User: The target is a DUF411 domain-containing protein from Burkholderiales, possibly just one domain of it: MLRVGRAMAAGGVAWGLGAWPGWVGAQQRPQVEIWKGPSCECCHDWMAHLRRHGLDIGPVHDEGNTEARQRLGIPLRLGSCHTGWVMGYALEGHVPAEDVWRLLRERPDAAGLAVPGMPVGSPGMDGAAYQGRRDPFAVLLVDRQGRTRVWRQVG

The starting design is a 91-residue minibinder: MEREIVVIIKDEKIADRILQGHSKLSEIYLRYLKKFRIDAILTIEDLPDGYLIRIKFKVRPLPGGTEEEARRILEELVEYMEKIIEEAKAQ

Where do they meet?

Model: The binder's first helix lies along target residues including Thr66, Leu76, Gly79, Met118 and Tyr130, while its second strand reaches the target's Arg77 and Arg133. All structures and binding outcomes here are computed, not measured. Each mutant is compared with the parent sequence, the best design up to that point.

User: Quick sanity check on leucine 33 to tyrosine: predicted gain, loss, or wash?

Model: A large predicted loss. The binder's Leu33, in the first helix, rests against target Tyr130. Tyrosine meets target Ala129 and Gln131 instead, and binder Leu30 also loses Tyr130. New contacts from binder Glu12 and Lys13 do not compensate. The larger ring probably disturbs the hydrophobic packing around Tyr130.

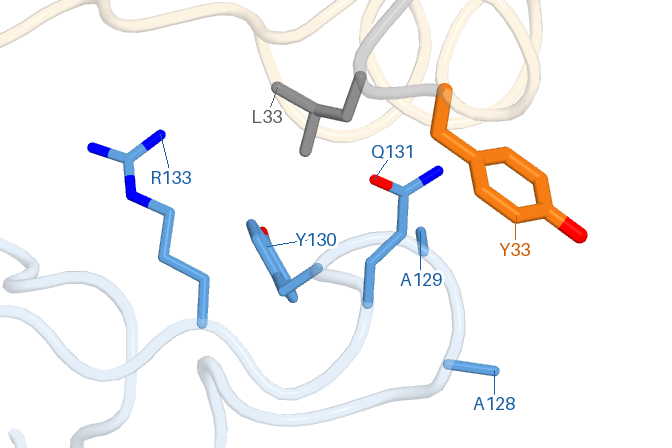
Leucine 33 to tyrosine near target Ala129, Tyr130 and Gln131, with the old side chain gray, the new one orange and target residues blue. Each close-up shows one of several predicted models, with close polar atoms joined by dashes; some don't hold up in repeat predictions, and the text doesn't count them.

User: Is aspartate 46 to proline predicted to disrupt association with the target?

Model: Yes, severely in the prediction. The binder's Asp46, on the second strand, forms a salt bridge with target Arg77, whereas proline makes no lasting contact. Losing the charge pair is a likely cause, and proline may also strain the strand.

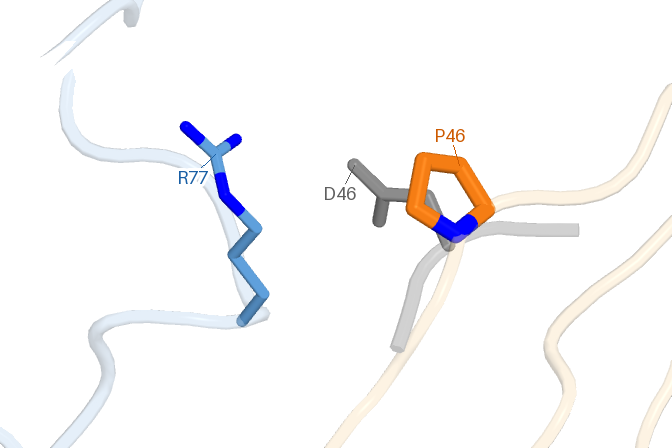
Aspartate 46 to proline, with target Arg77.

User: Classify the aspartate 16 to proline mutant as likely affinity-enhancing, affinity-reducing, or neutral.

Model: Strongly affinity-reducing, as modelled. In the first helix, binder Asp16 hydrogen-bonds to target Thr66, packs against Thr66 and Leu76, and pairs with Arg69. Proline only grazes Thr66. The binder shifts, its Leu19 leaves target Gly79, and its Gln20 loses hydrogen bonds to target Asn65 and the Ser80 backbone. Lost charge and a distorted helix could both contribute.

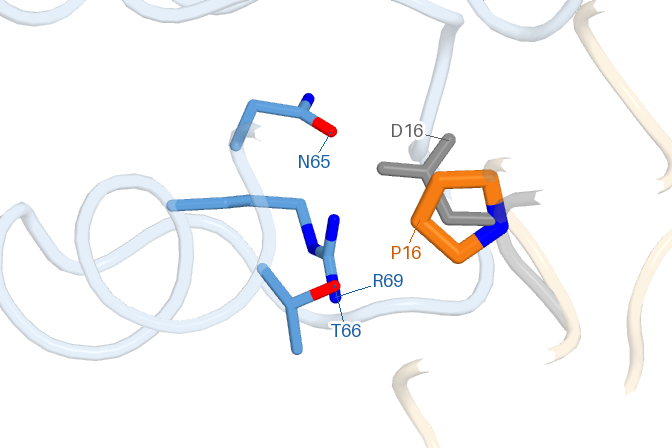
Aspartate 16 to proline, with the old binder laid onto the new pose beside target Asn65, Thr66 and Arg69.

User: Is the isoleucine 38 to glutamate mutant expected to bind worse?

Model: No, about equally in the prediction. This second-strand binder residue hydrogen-bonds to target Arg133 through its backbone, which glutamate does too. That probably explains why such a different side chain is tolerated.

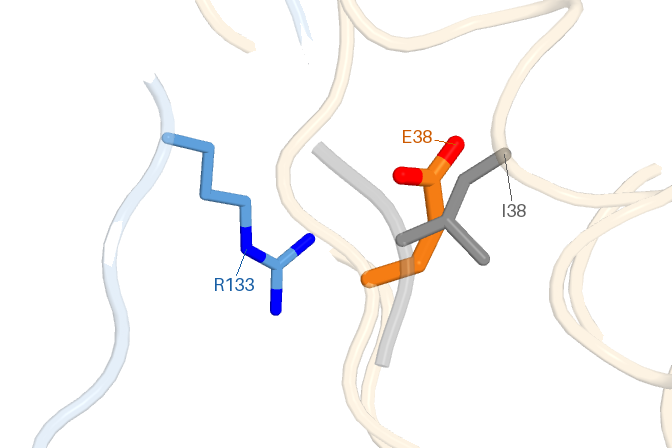
Isoleucine 38 to glutamate, with target Arg133.

User: Glutamate 27 to tyrosine: gain, loss, or wash?

Model: A predicted gain, so this mutant becomes the parent sequence. Binder Glu27, in the first helix, has no stable target contact. Tyrosine brushes target Ser39 and Glu41, and binder Lys34 now packs against target Gln131. Such light contact explains little, but replacing a negative charge near Glu41 with a neutral ring may help.

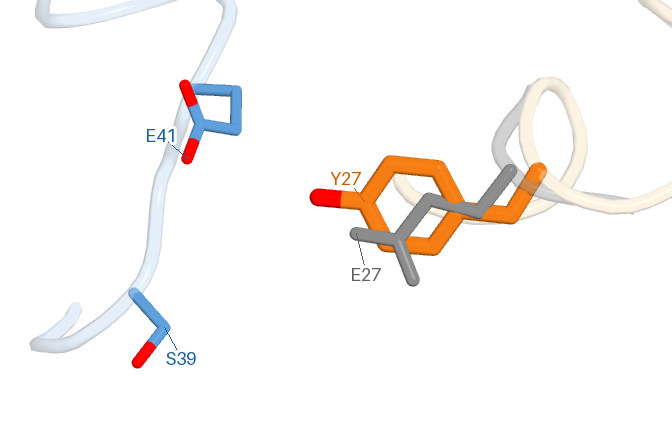
Glutamate 27 to tyrosine, with target Ser39 and Glu41.

User: Does serine 23 to methionine disrupt the modelled association?

Model: Yes, association is predicted to weaken. Binder Ser23, in the first helix, sits against target Met118. Methionine keeps that contact and reaches target Ser80, Cys81 and Gly117, but binder Leu33 loses target Tyr130. A long side chain may crowd this spot, so touching more residues need not mean a better fit.

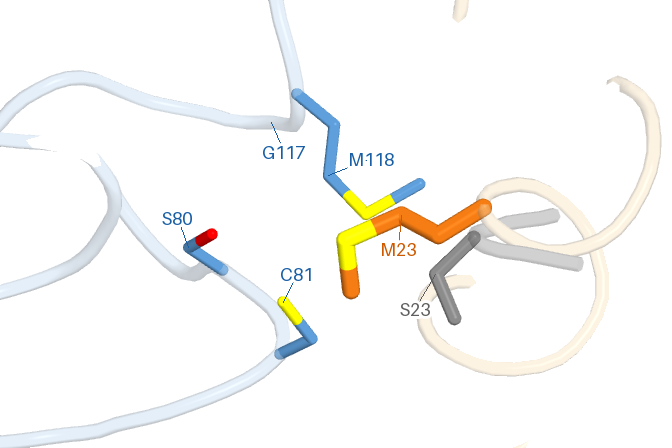
Serine 23 to methionine, with target Ser80, Cys81, Gly117 and Met118.

User: How would you classify leucine 19 to methionine for predicted affinity?

Model: Affinity-reducing, by prediction. Both side chains pack from the binder's first helix against target Gly79 and Ser80. Binder Ser26 and Tyr27 gain hydrogen bonds to target Tyr130 and the Glu41 backbone respectively, while binder Lys34 loses target Gln131. These contacts do not clearly explain the decline, though branched leucine may fit the loop better than flexible methionine.

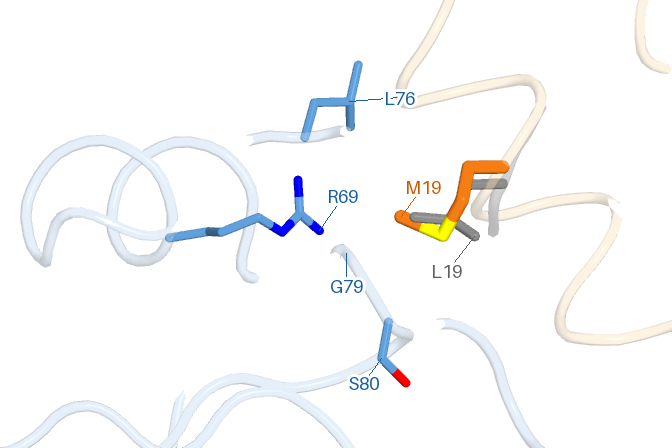
Leucine 19 to methionine, with target Leu76, Gly79 and Ser80.

User: Is the glutamate 12 to tyrosine mutant going to bind worse?

Model: No, it is predicted to bind better, and it becomes the parent sequence, keeping Tyr27. Binder Glu12, early in the first helix, packs against and hydrogen-bonds to target Gln70. Tyrosine packs against target Thr66, Gln70 and Leu76, and hydrogen-bonds to Arg69 and the Thr66 backbone. A ring with a polar tip seems well suited to this partly hydrophobic, partly polar patch. Binder Tyr27 also settles against target Glu41 and hydrogen-bonds to its backbone.

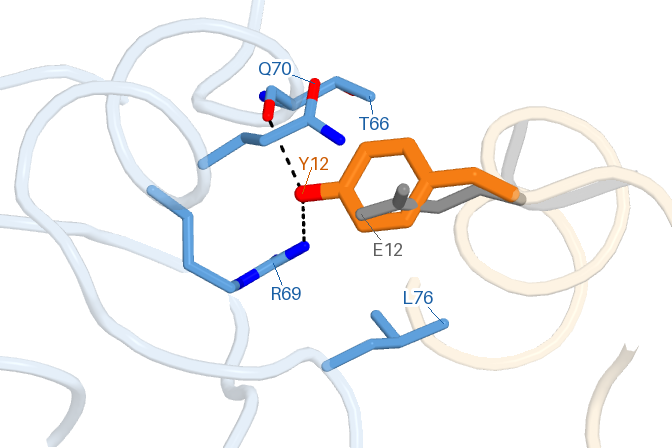
Glutamate 12 to tyrosine, with target Thr66, Arg69, Gln70 and Leu76.

User: Quick check on serine 23 to methionine in this parent sequence: gain, loss, or wash?

Model: A predicted loss again. Methionine once more extends beyond target Met118 to Ser80, Cys81 and Gly117. This time binder Leu19 loses target Ser80, and binder Tyr27 loses its contacts with target Glu41. A decline in both backgrounds supports the idea that space here is limited.

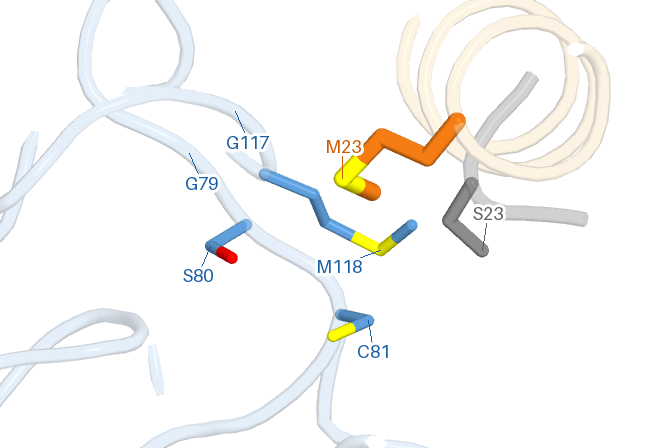
Serine 23 to methionine, with target Gly79, Ser80, Cys81, Gly117 and Met118.

User: Does leucine 62 to lysine disrupt association?

Model: No, predicted association is essentially unaffected. Neither side chain makes steady contact with the target from this binder loop. Binder Tyr27 loses its contacts with target Glu41 at no evident cost, so the parent sequence stands.

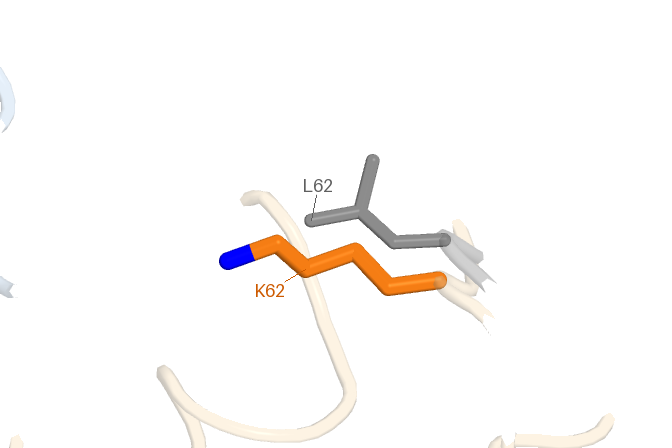
Leucine 62 to lysine, with no target residue close enough to draw.

User: Classify tyrosine 51 to phenylalanine: enhancing, reducing, or neutral?

Model: Neutral for predicted affinity. Either ring packs from the binder's third strand against target Leu76, so the hydroxyl appears dispensable. Binder Tyr12 loses its hydrogen bond to the target's Thr66 backbone, and binder Tyr27 stops packing against target Glu41, with little apparent effect.

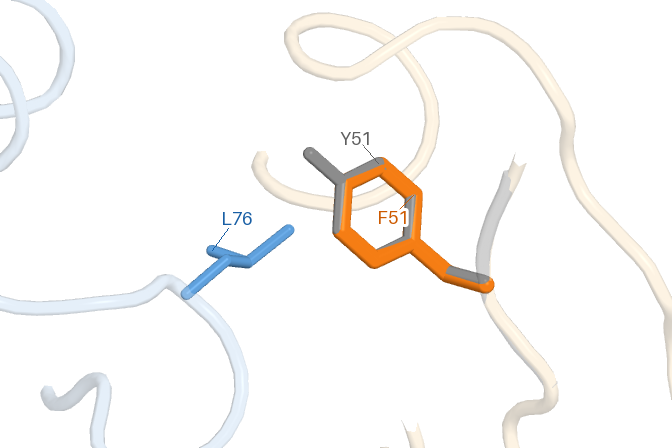
Tyrosine 51 to phenylalanine, with target Leu76.

User: Should the lysine 89 to alanine mutant bind worse?

Model: No, it is expected to bind about equally. Position 89 is in the binder's second helix, where neither residue engages the target. Binder Tyr27 again stops packing against target Glu41, a contact that seems to come and go easily.

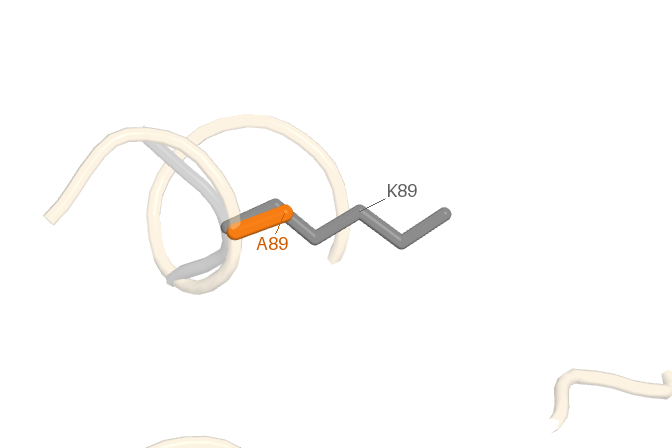
Lysine 89 to alanine, with no target residue near enough to show.

User: Sanity check on aspartate 46 to asparagine: gain, loss, or wash?

Model: A large predicted loss. The salt bridge from binder Asp46 to target Arg77 disappears, and asparagine forms no lasting contact in its place. Binder Tyr27 also trades packing against target Glu41 for a hydrogen bond to the target's Cys42 backbone. Asparagine is nearly aspartate's shape but uncharged, so together with the proline mutant it points to the negative charge as what matters.

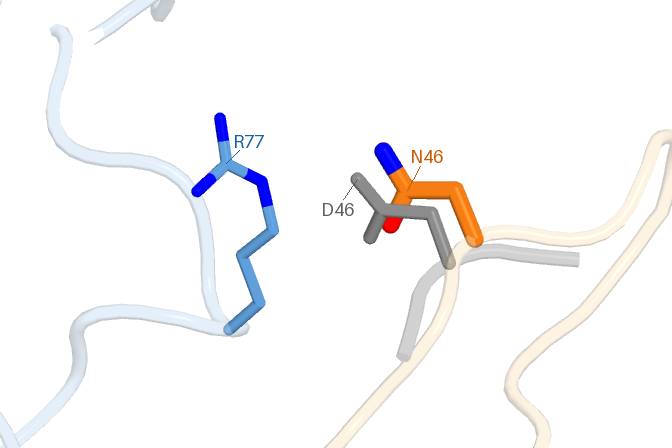
Aspartate 46 to asparagine, with target Arg77.

User: Would proline 63 to lysine disrupt the binder's association?

Model: No, the modelled association holds about steady. This binder loop position has no persistent target contact before or after. Binder Tyr27 loses its hydrogen bond to the target's Glu41 backbone, apparently without penalty.

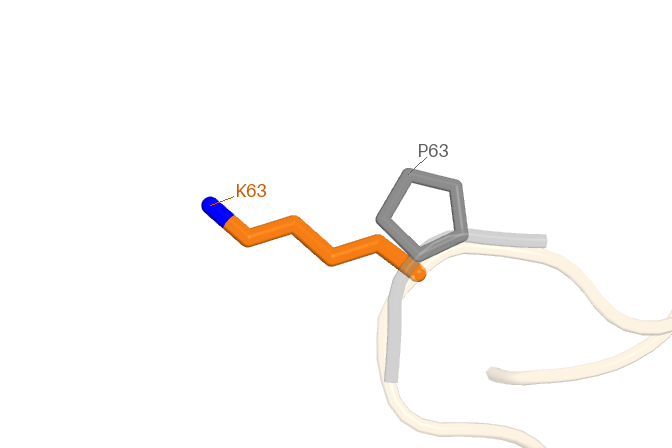
Proline 63 to lysine, with no target residue within drawing range.

User: Is tyrosine 27 to phenylalanine affinity-enhancing, affinity-reducing, or neutral?

Model: Predicted to be neutral, so the parent sequence keeps tyrosine. Binder Tyr27 packs against target Glu41 and hydrogen-bonds to its backbone, while phenylalanine only skims target Ser39 and Glu41. The earlier gain therefore probably comes from the ring or from removing glutamate, rather than from the hydroxyl.

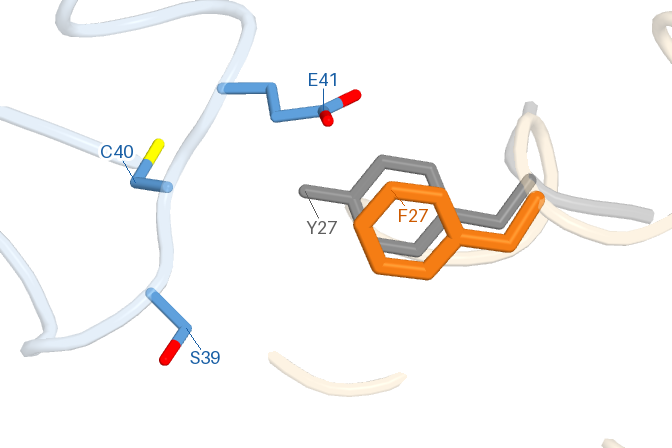
Tyrosine 27 to phenylalanine, with target Ser39, Cys40 and Glu41.

User: Is the leucine 19 to glutamine mutant going to bind worse?

Model: Yes, far worse in the prediction. Binder Leu19 lies against target Gly79 and Ser80. Glutamine keeps Gly79 and hydrogen-bonds to the target's Leu76 backbone, but loses Ser80. Binder Tyr27 and Leu33 also lose target Glu41 and Tyr130 respectively. Taken with the milder decline for methionine, this suggests that both leucine's shape and its hydrophobicity count.

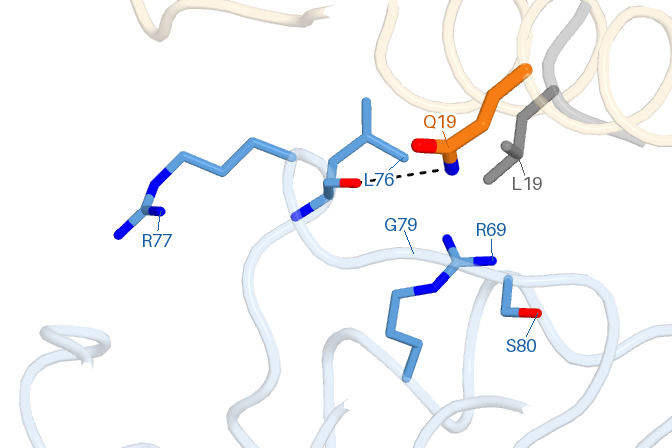
Leucine 19 to glutamine, with target Leu76, Gly79 and Ser80.

User: Which design comes out best overall?

Model: The one carrying glutamate 27 to tyrosine and glutamate 12 to tyrosine. It is predicted to bind far better than the start, with a confidently modelled interface: MEREIVVIIKDYKIADRILQGHSKLSYIYLRYLKKFRIDAILTIEDLPDGYLIRIKFKVRPLPGGTEEEARRILEELVEYMEKIIEEAKAQ

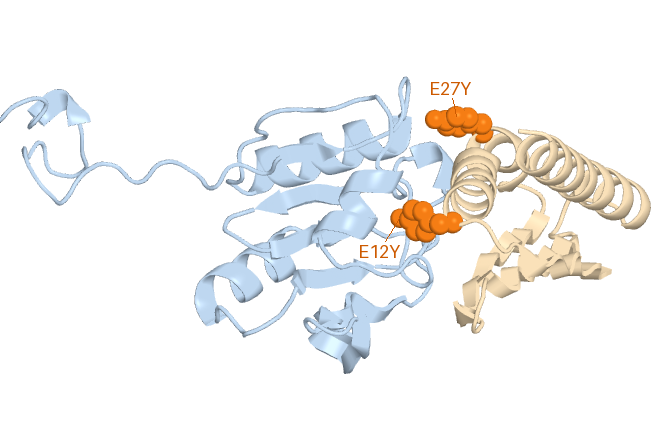
The final complex, with the target pale blue, the binder pale orange and the side chains that differ from the start as orange spheres.

User: What does this target want from a binder?

Model: The predictions favor negative charges facing its arginines, with binder Asp46 at target Arg77 and binder Asp16 at target Arg69, though the case for Asp16 rests on proline alone. They favor tyrosine at binder position 12, against target Thr66, Gln70 and Leu76. Either tyrosine or phenylalanine serves at binder position 27, near target Glu41, and at 51, against target Leu76.

Along the binder's first helix, they favor leucine at 19 against target Gly79 and Ser80, small serine at 23 against target Met118, and leucine at 33 against target Tyr130. Binder Gln20, Leu30, Arg37, Asp39 and Ile44 also line the interface, but these mutants do not test them. Binder positions 38, 62, 63 and 89 tolerate the mutations tried, without benefit.

The predictions argue against removing the charge at binder position 46, proline at 16, methionine or glutamine at 19, and extra bulk at 23 or 33, even when the new side chain reaches more of the target.